# Editing a nanobody against phosphoglycerate mutase

The target was a 2,3-diphosphoglycerate-dependent phosphoglycerate mutase from Actinomycetota: MSLPVENSIVLIRHGETEWSRSGQHTGTTDLPLLPEGEACARRAGDLLQEMNFVAAYSSPMLRARHTAELAGLTDVRIAPELREWDYGGYEGLTTPQIRELTGDPTWEIFKDGTVPGKTPGESVWDVAARVSHVLAEVTPMLDEGNVALVAHGHSLRILTSVFLQMSPRFGMRLLLAPGAVSMLGFHHGQPAIQVWNRQTYAD

The starting binder was a nanobody: EVQLVESGGGLVQPGGSLRLSCVGSGRILNLNIMGWYRQAPGQEPEFLARILTKSNTDYADSVKGRFTISRDLAKSTVYLQMDYLKPEDTAVYYCNAEIGRRREDAWGQGTQVTVSS

Co-folded model of the target and the binder:
């Protein structure tokens, strides 16, 4: 089947940071990109060439804003709703560390959620609700052109699940690498993933 | 512009059932969080139920098990099925849509539900 000709919501997960490399949950901690993450963001920009963007949004976090800049996006608006899942008491921990801490070898963020810590944490419903507000704003803009959203691994996976009219927990099935580009839109009037987790590689 | 129109209210005896409908306009209704609230005279508005996706619903404890929210995306319609109605369910029922980041929610004009013998 041919690729859709309709405009897309283009998703860009920020480039690699120290904690995305180590697998540490990075919500409210405002880490910078690694040099490799910067290079990846520039290569993501190459995938965006020739696309007509009528709007661009970024999470307020440094790693997302910097990725948007390096990818060549202009007139980028800040959308706090695109920030990463607030992990609360799990901020800075890896999944193995959380499993050890809780005594649950099957612990999983989409299933088991967060606990309060320095920040309150969010349920998967909380994240889904706030990203749905972004979707409601940008989806009508597709009549005019493409829209870029630069954000984070979990928030974009949940956003995608909401767009597809699925449970937000469906995001556990949607792997998304740092710097990857994905495209959401419509096919025969139905919400669909047009491109998922497209990556570019050096060397 | 989003517009919401409720219907299905009326007078019903205790123990009875009603189904409220909320018809919305605009394509963003399929992606909006839709909900039902009610307000009795002299009381604060009360959240009842909300729905984001077909499988993602949330209910107030006071109505859980008696009320069911659902939506028909093809008809841009959200429903509230109300069973085992009690006199304390008497109120004006409002449909709500959470529109976006900086905009106020959209609200219908309301539909009266009266539960009495």
């Amino acid at each position: 089947m041919s690729l859709p000709v309709e405009n897309s919501i283009v998703l860009i997960r920020h480039g690699e940071t120290e904690w995305s490399r180590s697998g540490q949950h990075t919500g409210t901690t405002d880490l910078p990109l690694l040099p490799e993450g910067e290079a990846c963001a520039r290569r993501a920009g190459d995938l965006l060439q020739e696309m007509n963007f009528v709007a661009a949004y970024s999470s307020p976090m440094l790693r997302a804003r910097h990725t948007a800049e390096l990818a060549g996006l202009t007139d980028v608006r800040i959308a706090p709703e695109l920030r990463e899942w607030d992990y609360g008491g799990y901020e800075g921990l890896t999944t193995p560390q959380i499993r050890e801490l809780t005594g649950d070898p099957t612990w999983e963020i989409f299933k088991d959620g967060t606990v309060p810590g320095k920040t309150p944490g969010e349920s998967v419903w909380d994240v889904a609700a706030r990203v749905s507000h972004v979707l409601a704003e940008v989806t009508p803009m597709l009549d005019e052109g493409n829209v870029a959203l630069v954000a984070h691994g979990h928030s974009l996976r949940i956003l995608t699940s909401v767009f597809l009219q699925m449970s937000p927990r469906f995001g556990m099935r949607l792997l998304l690498a740092p710097g990857a580009v994905s495209m959401l839109g419509f096919h025969h009037g139905q919400p669909a993933i047009q491109v998922w987790n497209r990556q570019t590689y050096a060397d | 512009e989003v517009q919401l129109v409720e219907s299905g209210g009326g007078l019903v005896q205790p123990g009875g059932s009603l189904r409220l409908s909320c018809v919305g306009s605009g394509r963003i209704l399929n992606l909006n969080i839709m909900g039902w609230y009610r307000q009795a005279p002299g009381q604060e508005p009360e959240f009842l139920a909300r729905i984001l996706t077909k499988s993602n619903t949330d209910y107030a404890d006071s109505v859980k098990g008696r009320f069911t929210i659902s939506r028909d995306l093809a008809k841009s319609t959200v429903y509230l099925q109300m069973d085992y109605l009690k006199p304390e369910d008497t109120a004006v029922y409002y449909c709500n849509a959470e529109i976006g980041r900086r905009r106020e929610d959209a609200w219908g004009q309301g539909t009266q539900v009266t539960v009495s013998s």

Numbering runs sequentially along each chain, without an antibody scheme. All structures and outcomes here were computed, not measured.

The site centred on a helical stretch of the target from W125 to P140, flanked by I78 to E81 and V162 to P168. From the binder's CDR1, L31 and I33 touched nonpolar target residues, and R27 paired with target D143. CDR2 lay against target W125, A128, V162, Q165 and P168. In CDR3, E98 hydrogen-bonded to target H133, and R101 formed salt bridges with target E81 and E137.

Each variant was compared with the parent sequence, meaning the best design up to that point.

## 1. T53F

The predicted effect of T53F was negative. In CDR2, T53 had rested against target Q165, and with phenylalanine there the model found no reliable placement for the binder. The larger ring may have been hard to accommodate in this parent sequence.

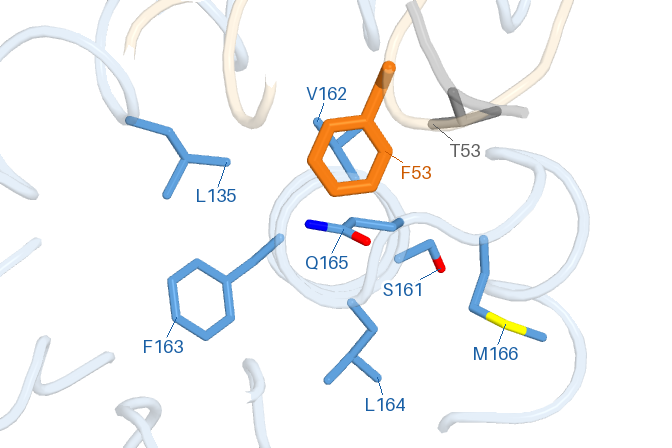
T53F overlaid on the parent's pose near target F163 and Q165, with the old side chain gray, the new one orange and target residues blue. Each close-up shows one of several predicted models, with close polar atoms joined by dashes; some don't hold up in repeat predictions, and the text doesn't count them.

## 2. G100L

G100L was expected to hurt. This CDR3 glycine had only grazed target H133, and the variant had no dependable pose. Glycine takes little room and permits unusual backbone angles, either of which the loop may have needed.

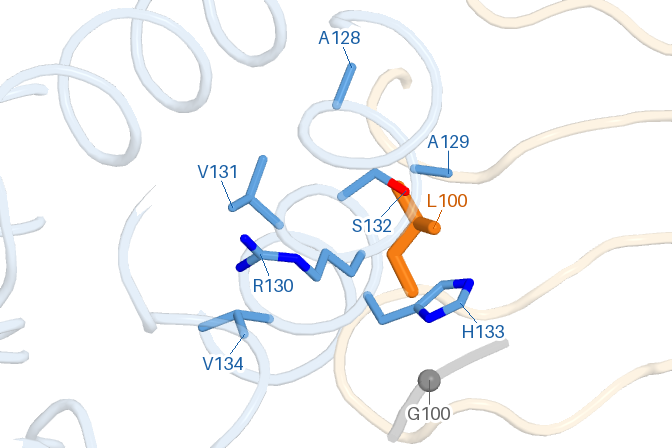
G100L overlaid on the parent's pose near target A129, S132 and H133.

## 3. N56L

With N56L, predicted binding was stronger. Both side chains sat in CDR2 against target W125 and P168. Leucine is similar in size to asparagine but lacks its polar amide, which probably made it a better neighbour for those two rings. The edit was carried forward.

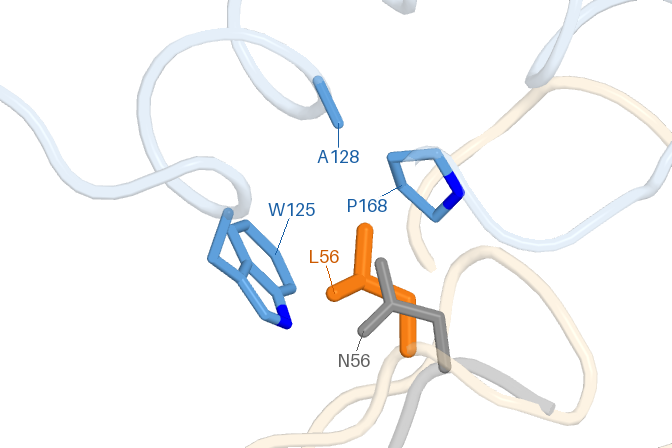
N56L with target W125, A128 and P168.

## 4. L31K/T57F

L31K/T57F was much less likely to bind, by the model. L31 in CDR1 had leaned on target L135 and T139, while T57 in CDR2 had brushed W125. No convincing pose emerged. A charge on a largely nonpolar patch could have been costly, but the two edits could not be judged separately.

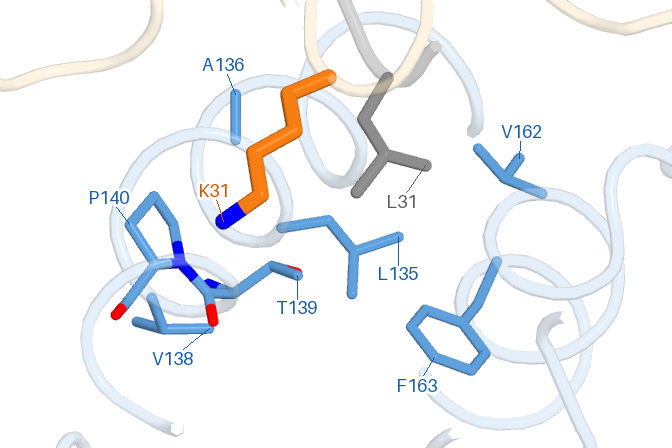
L31K overlaid on the parent's pose near target L135, T139 and P140.

## 5. L52Y/L56I

Predicted binding was far weaker for L52Y/L56I. In CDR2, L52 had fitted against target A128, S132 and V162, and L56 against W125 and P168. The variant could not be placed with confidence. Tyrosine adds bulk and isoleucine branches nearer the backbone, so either might have spoiled the fit.

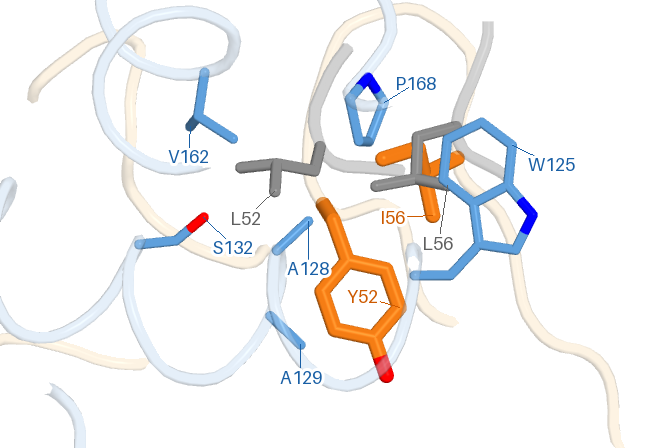
L52Y/L56I with target W125, A128, S132, V162 and P168.

## 6. K54L

K54L had a strongly negative predicted effect. The CDR2 lysine had made no consistent contact with the target, yet the variant lacked a trustworthy pose. The contacts did not explain this.

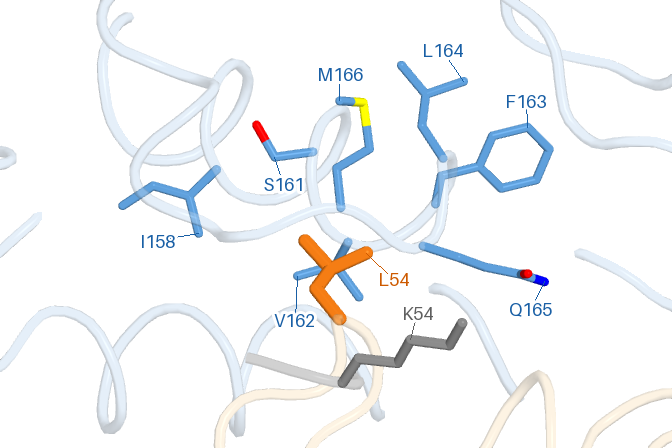
K54L overlaid on the parent's pose near target V162, F163 and Q165.

## 7. T53F/R102Y

T53F/R102Y was expected to be a much stronger binder and became the parent sequence. The pose shifted. Where T53 had touched target Q165 and M166, F53 nestled against L135, T139, V162 and F163, a mostly hydrophobic patch suited to an aromatic ring. Position 102 in CDR3 made no lasting contact before or after.

Elsewhere, binder L31 gained target A136 and P140, and I33 gained H133. Binder R50 left target W125, L52 left V162, and L56 left P168. Since T53F alone had been unfavourable before N56L was present, and R102Y was never tried alone, neither edit could take sole credit.

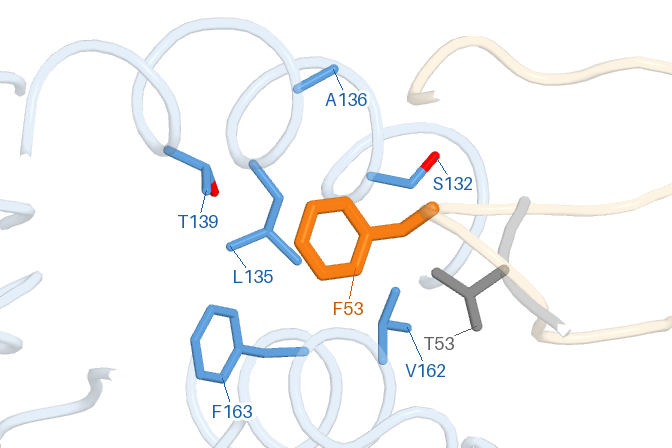
T53F near target L135, T139, V162 and F163, with the old binder overlaid on the new pose.

## 8. G100P

G100P was expected to hurt badly. The backbone of G100 had by now been hydrogen-bonding to target H133, and the variant gave no credible pose. Proline stiffens the backbone and has no amide hydrogen. Together with G100L, this suggested that the loop needed a small, flexible residue here.

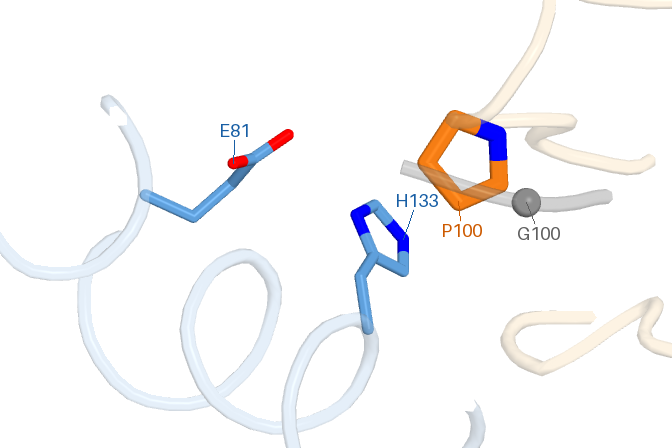
G100P with target E81 and H133.

## 9. L31K/I33R

The model made L31K/I33R far less likely to bind. In CDR1, L31 had covered target A136 and P140, and I33 had covered A129 and H133. The binder no longer settled reliably. Long, charged side chains plausibly suited this helix face poorly, though their separate effects were unknown.

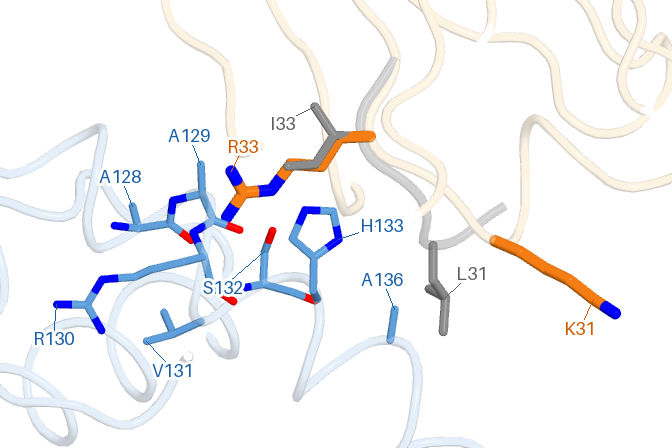
L31K/I33R overlaid on the parent's pose near target A129, H133 and A136.

## 10. L52I/G100P

For L52I/G100P, the predicted effect was strongly negative. L52 had been seated against target W125, A128, A129 and S132, with the G100 backbone bonded to H133. No reliable pose remained. G100P had already been damaging alone, so this said little about isoleucine at position 52.

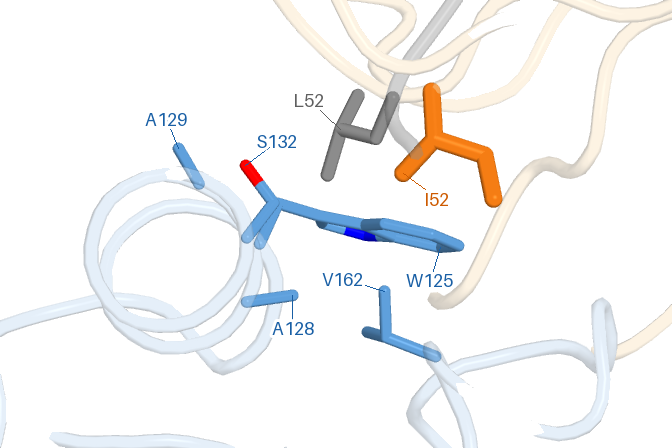
L52I with target W125, A128, A129, S132 and V162.

## 11. K54L

On this parent sequence, K54L left predicted binding about the same. Lysine and leucine both rested on target Q165, while binder F53 picked up S132 and L56 picked up Q165. The contrast with variant 6 suggested that the edit's effect depended on the surrounding sequence and pose. It was not kept.

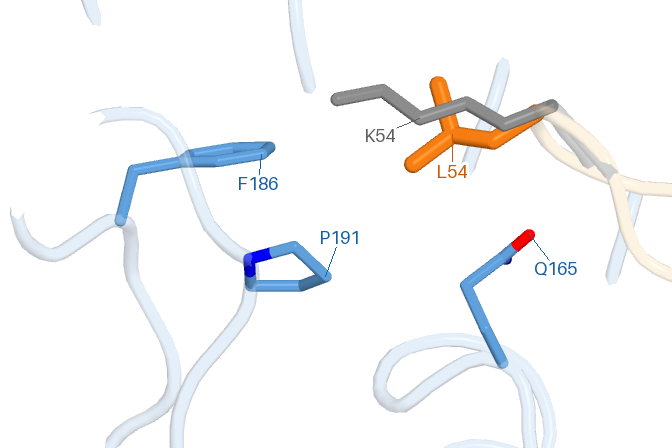
K54L with target Q165, F186 and P191.

## 12. L52V

L52V was expected to be a much weaker binder. Leucine had reached target W125, A128, A129 and S132, whereas valine yielded no convincing pose. Valine is also hydrophobic, but shorter and branched nearer the backbone. Shape therefore seemed to matter, consistent with the paired variants carrying tyrosine or isoleucine here.

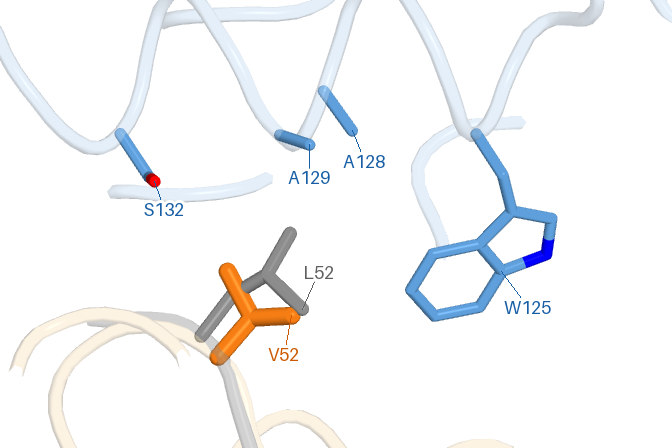
L52V with target W125, A128, A129 and S132.

## 13. I28D

I28D was expected to help, and it was carried forward. Neither residue at this CDR1 position held a contact with the target. Binder L31 gained target T139 and R103 gained H133, while G100 lost its backbone hydrogen bond to H133. Aspartate may have suited an exposed position or adjusted the loop, but any such benefit was indirect.

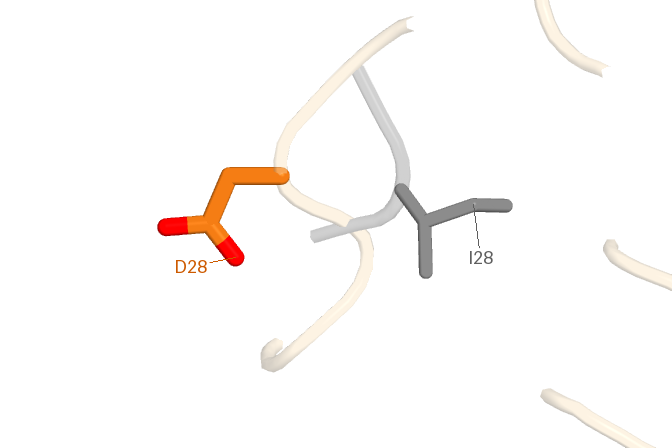
I28D with the old binder overlaid on the new pose, and no target residue near enough to draw.

## 14. F53R

Predicted binding became much weaker with F53R. The phenylalanine had lain against target L135, T139, V162 and F163, and arginine left the binder without a dependable pose. That patch offered no acidic partner, so burying a positive charge there was probably costly.

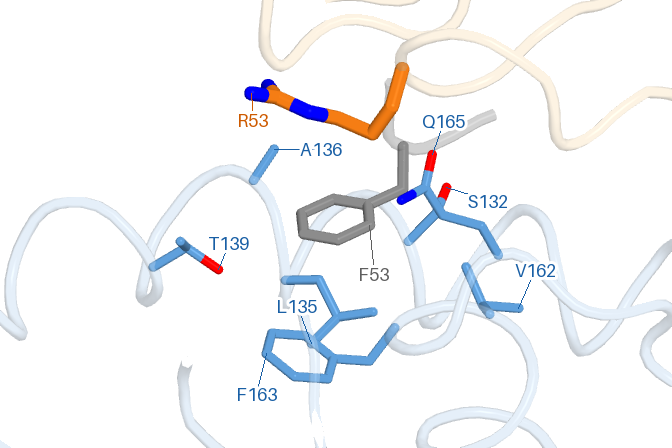
F53R overlaid on the parent's pose near target L135, T139, V162 and F163.

## 15. T57D

T57D had a large negative predicted effect. Threonine and aspartate both only skimmed target W125. Binder F53 gained target A136, and F53 and S55 gained backbone hydrogen bonds with Q165, but L31 lost T139 and P140 and L52 lost S132. The lost packing along the helix may have outweighed the new bonds.

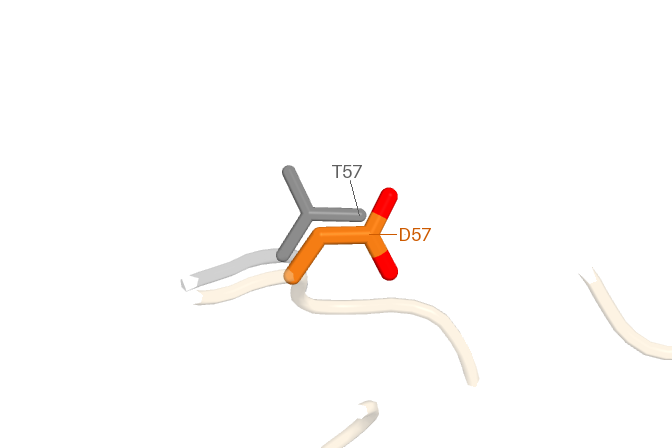
T57D, with no target residue near enough to draw.

## What this target wants from a binder

The best design was variant 13, carrying I28D/T53F/N56L/R102Y: EVQLVESGGGLVQPGGSLRLSCVGSGRDLNLNIMGWYRQAPGQEPEFLARILFKSLTDYADSVKGRFTISRDLAKSTVYLQMDYLKPEDTAVYYCNAEIGRYREDAWGQGTQVTVSS

It was predicted to bind much more strongly than the starting nanobody, with moderate confidence in the modelled interface.

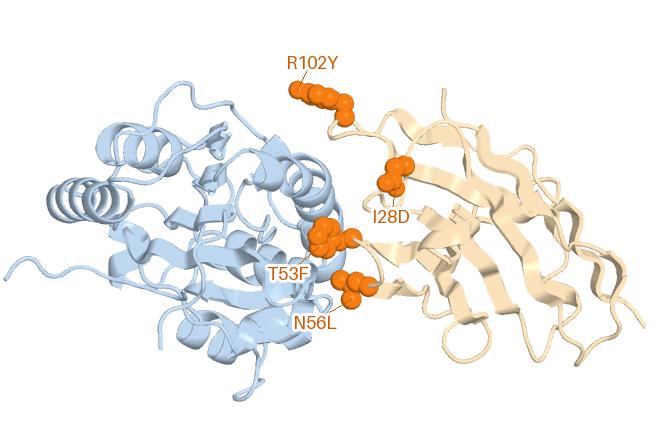
The final complex, with the target pale blue, the binder pale orange and side chains that differ from the start as orange spheres.

The predictions favoured a hydrophobic core in CDR2: leucine at 52 against target W125, A128, A129 and S132, leucine at 56 against W125 and V162, and, in the final background, phenylalanine at 53 against L135, T139, V162 and F163. Binder L31 and I33 extended this packing along the helix. D28 and Y102 accompanied improvements without steady contacts of their own.

Polar contacts completed the modelled interface. Binder R101 paired with target E81 and E137, E98 hydrogen-bonded to H133, and S55 to Q165. These positions were never edited, so their importance was inferred from structure alone.

The predictions argued against arginine at 53, valine at 52, aspartate at 57 and replacing G100 with leucine or proline. Positive charges at 31 and 33 also looked unfavourable, though they were tried only in paired edits. Overall, the model favoured well-fitted nonpolar side chains on the helix face, with each edit judged in the context of its parent sequence.